# Side-chain requirements of a minibinder against a bacterial DUF397 protein

The target is a bacterial protein containing a DUF397 domain, and the sequence studied may be just one domain of it. The binding site combines strands, helices and loops, and mixes hydrophobic side chains with charges of both signs.

Target sequence: MPLDWTRVMDRYDGGVRIPTVAGGKTLEITGVDDTGVHIRNSLWRDVLAREHLEKAAGLIESDRMSRHAGLFVEEYRALVADVRATSAAHVLKDLGYLE

Starting sequence of the 80-residue helical minibinder: SAEEAVRRAIGIVEATRARDPGARVHARAALRILRRGLANGGYMSQEDRKKVFDEISSFLTDEEEAEMVALFRELERLNQ

Predicted starting complex, target first:
């Protein structure tokens, strides 16, 4: 099942804080648009690209990438993108793709 | 100095690795980048600092995170 970007935009519209995979902390999402999920921390702003999140969700749904957070990050770096793998994990878990 | 800031960042990540088995893979990735920066006189690009922070920050205590933020702000100034 491909990632429904309308659902992503509805969920993150206006910004939200979501829990990290490890728990106890949050990821700040400042907004979302057709290009990606916008995040920030105390040092910088960044963007999780829509195409990367869609690719990762597709690989998970087709059993070509793990749903386990402990394995996800290395597989994401190898198969999807060399950047922001841990932030992508937080978002994909919040969207229901990781266990 | 830049080297001292990188050494302290390494210490924080090593403590996190030792404390939290779930952080082991993330700490290894962060340490590889930090140790390269130390070998390069404490120089770290903004992208390298982002990669380290993305890897490890969710495993840090609030105090460690605040310290890591301060260290990376110092490194940014020193790169100017």
């Amino acid at each position: 099942m491909p990632l429904d970007w309308t659902r992503v935009m509805d969920r993150y519209d206006g910004g939200v804080r979501i829990p990290t995979v490890a728990g106890g902390k949050t990821l700040e999402i400042t907004g979302v648009d057709d290009t990606g999920v916008h995040i920030r921390n105390s040092l910088w702003r960044d963007v999780l690209a829509r195409e990367h999140l869609e690719k990762a969700a597709g690989l998970i749904e087709s059993d070509r990438m793990s749903r386990h957070a402990g394995l996800f990050v290395e597989e994401y770096r190898a198969l999807v993108a060399d950047v922001r793998a841990t932030s992508a994990a937080h978002v994909l878990k919040d969207l229901g793709y990781l266990e | 100095s830049a080297e001292e800031a990188v050494r302290r960042a390494i210490g924080i990540v090593e403590a996190t690795r030792a404390r939290d088995p779930g952080a082991r893979v993330h700490a290894r990735a962060a340490l590889r980048i930090l140790r390269r920066g130390l070998a390069n006189g404490g120089y770290m690009s903004q992208e390298d600092r982002k990669k380290v922070f993305d890897e490890i920050s969710s495993f840090l205590t609030d105090e460690e995170e605040a310290e890591m933020v301060a260290l990376f702000r110092e490194l940014e100034r020193l790169n100017q």

All structures and outcomes here come from a predictive model rather than from measurement, and real binding may differ. Each trial makes a mutation in the best design so far and is compared with that design. Only mutations predicted to improve on it are carried forward.

## 1. Arg49Lys

Arg49, in the binder's third helix, rests against the target's Trp44. The predicted effect of Arg49Lys is to leave binding about as it is, so arginine stays. Lysine keeps the contact, although the binder's His26 no longer packs against target Thr86. Either long, positive side chain appears to suit the indole ring.

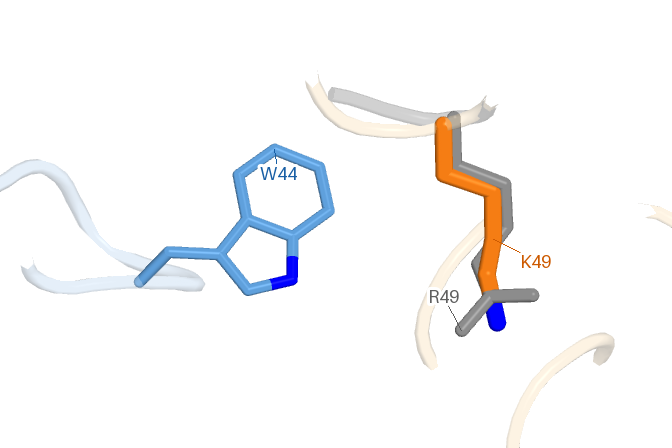
Arg49Lys beside target Trp44, with the old side chain in gray, the new one in orange and target residues in blue. Only one of the repeated predictions is pictured each time, with dashes for its possible hydrogen bonds; only those that persist from model to model count as bonds in the text.

## 2. Val25His

Val25, in the binder's second helix, lies against the target's Glu74. Computationally, the binder carrying Val25His compares unfavorably with the best design so far. The model cannot place it with confidence, so any explanation is tentative, but the imidazole ring may be too bulky for this spot.

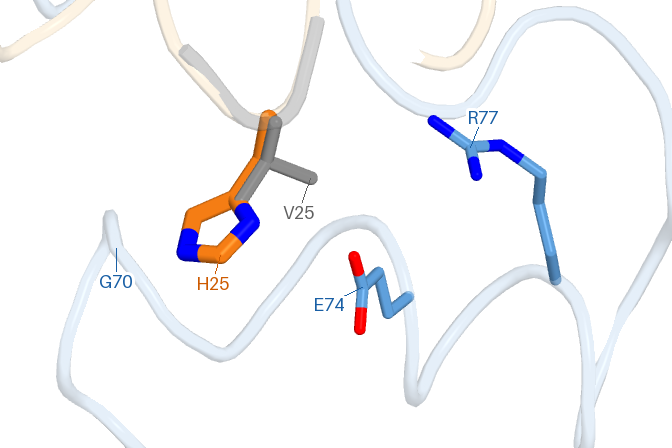
Val25His with target Gly70, Glu74 and Arg77.

## 3. Leu60Lys

Leu60, in the loop after the binder's third helix, hydrogen-bonds through its backbone to the target's Lys25. The Leu60Lys variant is predicted to engage the target less strongly than the best design so far. No reliable arrangement emerges. Lysine offers the same backbone, so the old contact does not explain the result; an added positive charge near Lys25 is one possible cause.

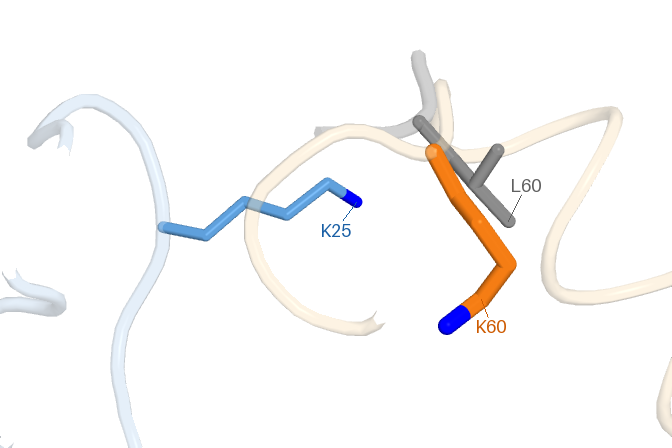
Leu60Lys with target Lys25.

## 4. Glu55Gln

Glu55, in the binder's third helix, forms a salt bridge with the target's Arg77. For Glu55Gln, the prediction is a much looser binder, and the model settles on no dependable complex. Glutamine has nearly the shape of glutamate but is neutral, which suggests that the charge itself matters opposite Arg77.

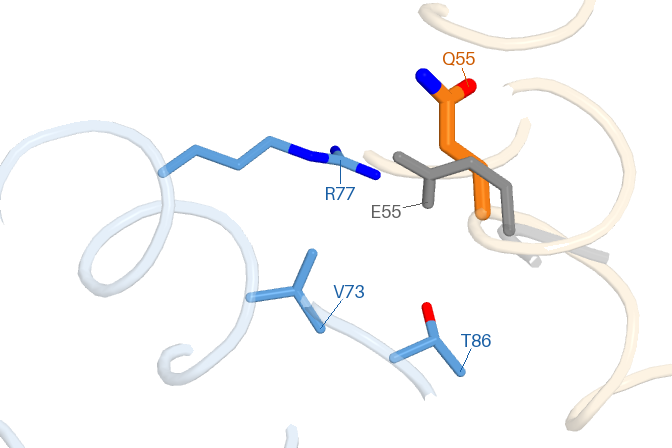
Glu55Gln with target Val73, Arg77 and Thr86.

## 5. Glu47Phe

Glu47, early in the same binder helix, pairs with the target's Arg84. The expected effect of Glu47Phe is to weaken binding greatly. The binder's placement becomes uncertain. An aromatic ring can stack against arginine, but here that seems a poor substitute for a salt bridge.

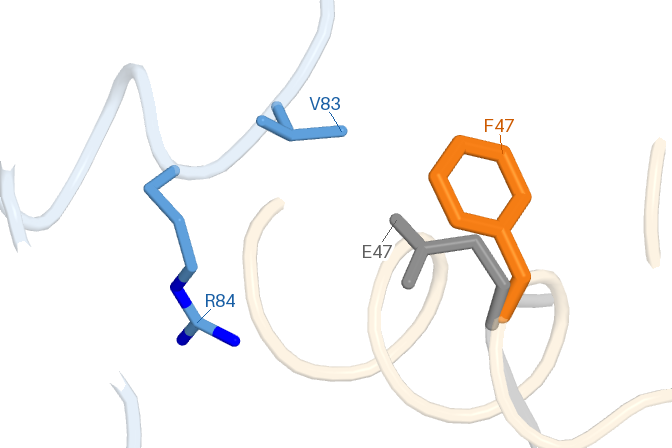
Glu47Phe with target Val83 and Arg84.

## 6. Phe53Trp

Phe53, midway along the binder's third helix, sits against the target's Asn41, Leu43 and Trp44. In the model, the binder carrying Phe53Trp compares favorably with the best design so far, and the mutation is kept.

Tryptophan touches the same residues, and its larger ring probably covers this mostly hydrophobic patch more fully. Elsewhere, the binder's Asp54 gains a hydrogen bond to the backbone of target Ala85, and its Asp62 gains a salt bridge with target Lys25. The backbone of binder Ser57 loses its hydrogen bond to that lysine.

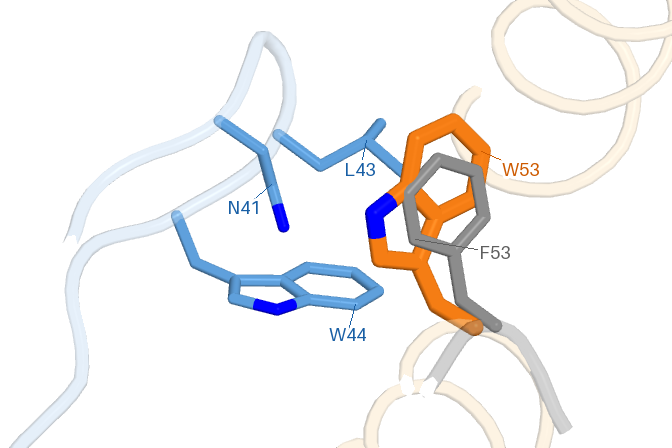
Phe53Trp with target Asn41, Leu43 and Trp44.

## 7. Lys50His

Lys50, a turn earlier in the binder, leans on the target's Trp44. The Lys50His variant is predicted to engage the target far less strongly than the best design so far.

Histidine still meets Trp44, but the binder's Arg49 loses contact with that ring. At target Lys25, the salt bridge from binder Asp62 disappears while the bond from Ser57 returns. A shorter, largely neutral side chain may seat the helix differently.

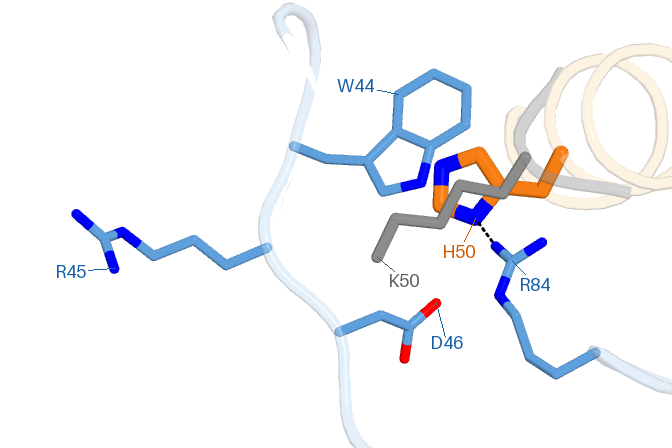
Lys50His with target Trp44, Arg45, Asp46 and Arg84.

## 8. Ser57Glu

Ser57, late in the binder's third helix, now only grazes the target's Lys25. For Ser57Glu, the computed result is a looser binder than the best design so far.

Glu57 hydrogen-bonds to Lys25 through its backbone but forms no salt bridge. The binder also loses the Asp62 bridge to that lysine, along with packing by His26 against target Thr86 and by Val69 against target Ser42. The new charge seems to disturb the interface without finding a partner.

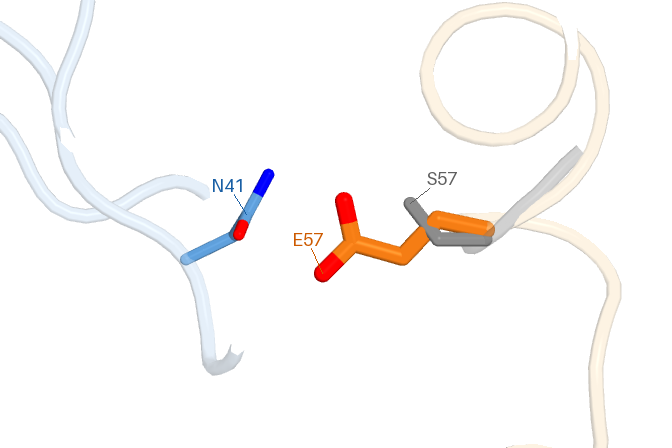
Ser57Glu with target Asn41.

## 9. Glu65Ala

Glu65, in the binder's fourth helix, makes a salt bridge with the target's Lys25. The modelled effect of Glu65Ala is to weaken binding sharply, and the resulting complex is too uncertain to interpret. Alanine has neither charge nor reach, so the lost ion pair is the likely cause, and the binder's Asp62 apparently cannot compensate.

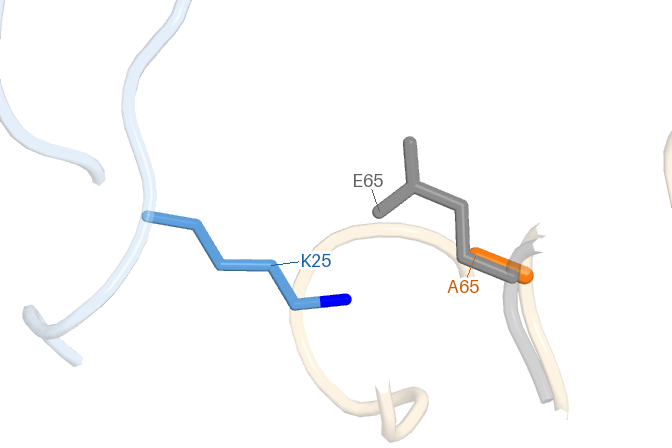
Glu65Ala with target Lys25.

## 10. Phe59Glu

Phe59, at the end of the binder's third helix, contacts Ala22 in a target loop. Computationally, the binder carrying Phe59Glu compares very unfavorably with the best design so far. The model finds no trustworthy way to dock it. A carboxylate may be costly in these nonpolar surroundings, or the ring may support the binder's own fold.

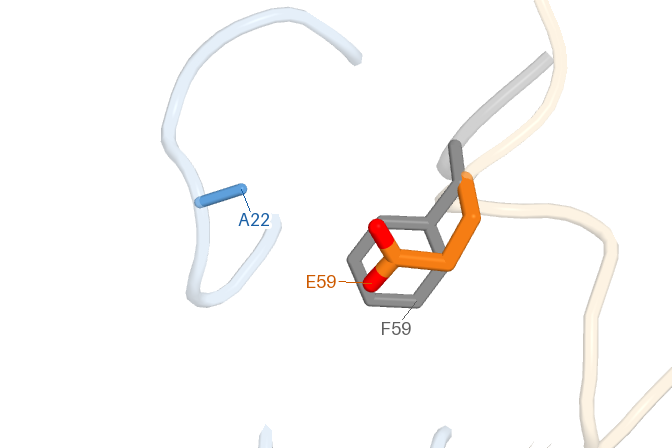
Phe59Glu with target Ala22.

## 11. Ser1Met

Ser1, at the binder's amino terminus, has no lasting contact with the target. The Ser1Met variant is predicted to engage the target about as strongly as the best design so far, and serine stays. Methionine makes no stable contact either, presumably because the position lies away from the interface.

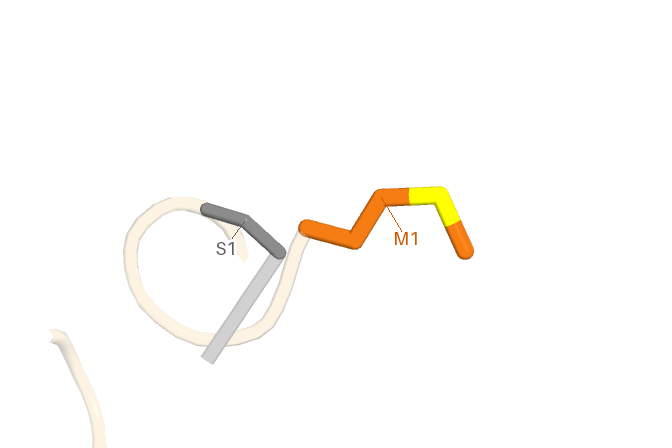
Ser1Met, with no target residue close enough to be drawn.

## 12. Ser57Tyr

The binder's Ser57, still only brushing the target's Lys25, now becomes tyrosine. For Ser57Tyr, the prediction is a tighter binder than the best design so far, and the mutation is carried forward.

Tyr57 packs against Lys25 and hydrogen-bonds to the backbone of target Thr26. Unlike glutamate, it offers a ring for the lysine's hydrocarbon stem and a neutral hydroxyl, which plausibly explains the difference. The gain comes despite lost packing by binder His26 against Thr86 and by Phe59 against Ala22. That last contact alone therefore seems unlikely to account for the Phe59Glu result.

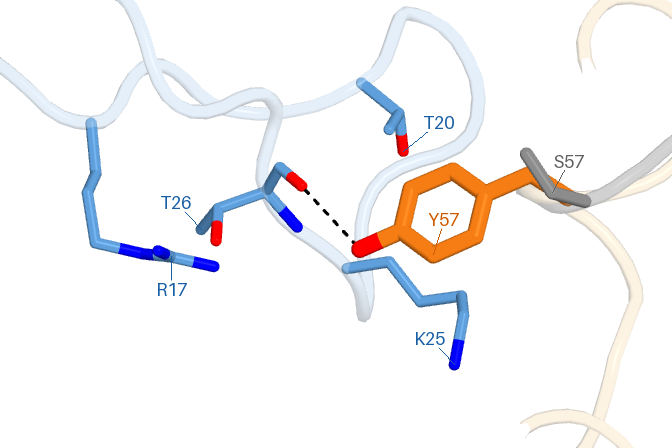
Ser57Tyr with target Arg17, Thr20, Lys25 and Thr26.

## 13. Val25Ser

The binder's Val25, which touches the target's Glu74, is replaced by serine. Val25Ser is expected to leave binding essentially unchanged, so valine remains. Serine makes no persistent contact with the target. The valine's packing thus looks dispensable, and the earlier histidine more likely suffered from what it added than from what it removed.

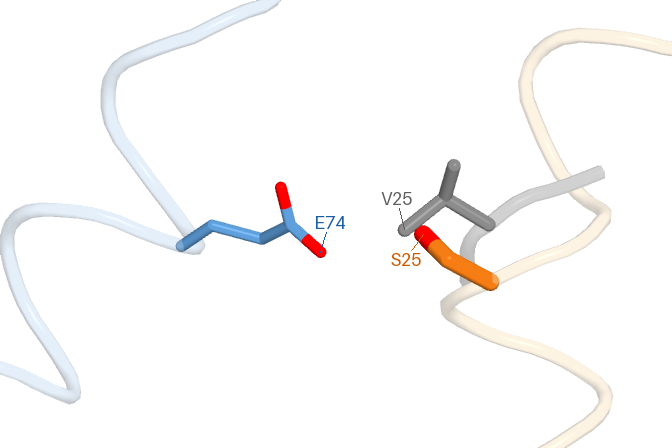
Val25Ser with target Glu74.

## 14. Phe72Glu

Phe72, in the binder's fourth helix, lies against the target's Leu43 and Trp44. In the model, the binder carrying Phe72Glu compares far less favorably than the best design so far.

Glutamate reaches both residues, but probably pays heavily for putting a charge against a hydrophobic patch. Binder Phe59 regains Ala22, while His26 loses Val73, Arg49 loses Trp44, and Asp54 loses its bond to the Ala85 backbone. Touching the same residues is evidently no guarantee of a comparable interaction.

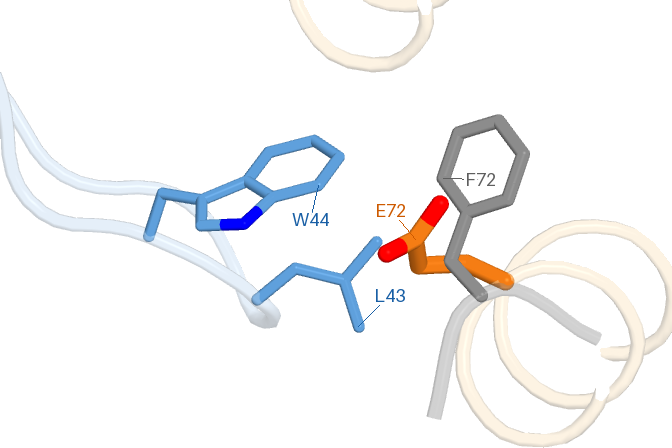
Phe72Glu with target Leu43 and Trp44.

## 15. Lys51Tyr

Lys51, in the binder's third helix, paired with the target's Asp82 in the starting design but now only skims Val83 and Arg84. The Lys51Tyr variant is predicted to engage the target more strongly than the best design so far, and is adopted.

Tyr51 packs against Asp82 and Val83 and hydrogen-bonds to Asp82, so a rigid ring with a polar tip seems to suit this loop. The binder's His26 also regains packing and a hydrogen bond with target Thr86, and its Lys50 bonds to the backbone of target Arg45.

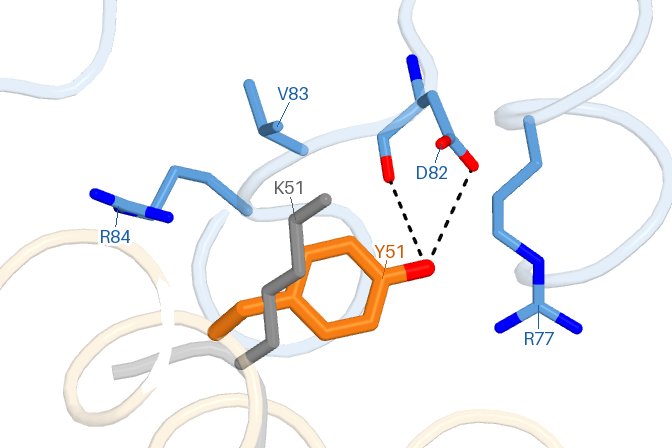
Lys51Tyr with target Arg77, Asp82, Val83 and Arg84.

## 16. Tyr51Val

The binder's new Tyr51, in contact with the target's Asp82 and Val83, is changed to valine. For Tyr51Val, the computed result is a much looser binder than the best design so far.

Valine makes only glancing contact with Val83 and Arg84, and the binder's Lys50 loses its packing and salt bridge with target Asp46. Hydrophobicity alone appears insufficient without the tyrosine's reach, and valine's low helix propensity may add to the cost.

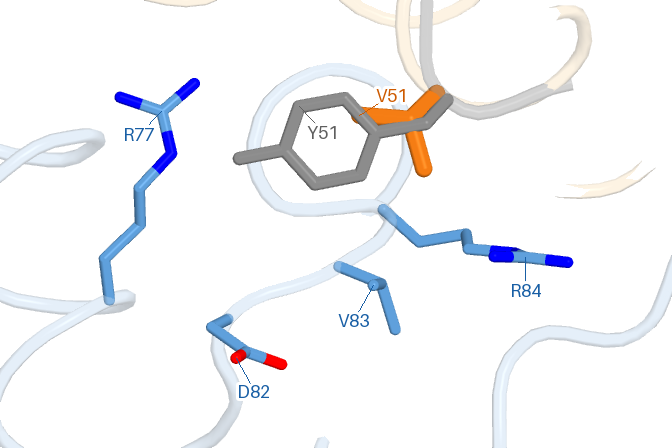
Tyr51Val with target Arg77, Asp82, Val83 and Arg84.

## 17. Ser58Gln

Ser58, near the end of the binder's third helix, touches the target's Thr20. The predicted effect of Ser58Gln is to strengthen binding, and the mutation is retained.

Gln58 packs against target Thr20, Ala22 and His90 and hydrogen-bonds to the backbone of Val21 and Ala22. The binder's Tyr57 also comes to rest on Thr20. An amide can both donate and accept hydrogen bonds, and glutamine's length probably brings it to loop backbone that serine cannot reach.

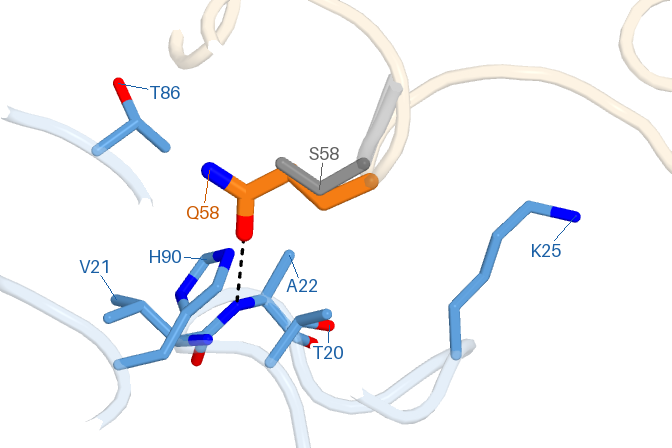
Ser58Gln with target Thr20, Val21, Ala22, Lys25, Thr86 and His90.

## 18. Lys50His

The binder's Lys50 now packs against the target's Trp44, Asp46 and Arg84, despite sharing the arginine's charge. It also forms a salt bridge with Asp46 and hydrogen-bonds to the Arg45 backbone. Computationally, the binder carrying Lys50His in this setting compares unfavorably with the best design so far.

Histidine keeps only Trp44. In addition, binder Glu47 loses its salt bridge with Arg84, and Arg49 again parts from Trp44. Both trials at this position point to a need for lysine's length and charge.

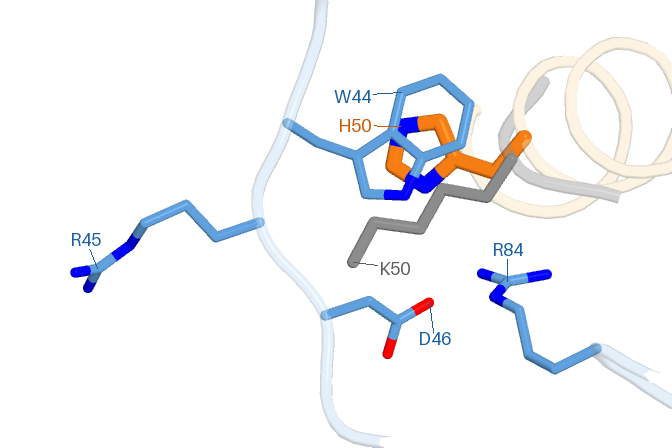
Lys50His with target Trp44, Arg45, Asp46 and Arg84.

## The final design and what the target favors

The best design overall carries Lys51Tyr/Phe53Trp/Ser57Tyr/Ser58Gln, all in the third helix. Its interface is modelled with confidence, and it is predicted to bind far better than the starting design.

Final sequence: SAEEAVRRAIGIVEATRARDPGARVHARAALRILRRGLANGGYMSQEDRKYVWDEIYQFLTDEEEAEMVALFRELERLNQ

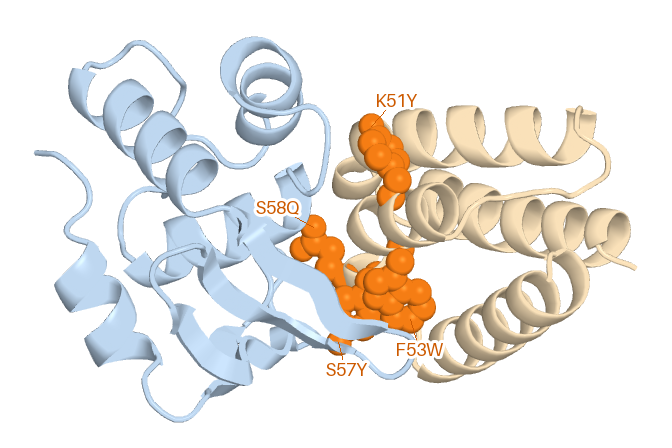
The whole final complex, with the target in pale blue, the binder in pale orange and side chains that differ from the start as orange spheres.

The predictions favor a binder that covers the target's Leu43 and Trp44 with aromatic rings, tryptophan at position 53 and phenylalanine at 72. Beside them, position 49 accepts arginine or lysine, while 50 favors lysine, which reaches target Asp46. Acidic side chains are preferred at binder positions 47, 55 and 65, opposite the target's Arg84, Arg77 and Lys25. Binder Asp54 also hydrogen-bonds to target Thr86 and Ser87, and Arg28 pairs with Glu74, though neither position was varied.

The remaining gains come from long, neutral side chains that can both pack and hydrogen-bond. These are tyrosine at 51 against target Val83, tyrosine at 57 against Lys25 and the Thr26 backbone, and glutamine at 58 against the loop from Thr20 to Ala22.

The predictions argue against removing the acids at binder positions 47, 55 and 65, and against glutamate at 57, 59 or 72. They likewise disfavor lysine at 60, histidine at 25 or 50, and a short, branched side chain such as valine at 51.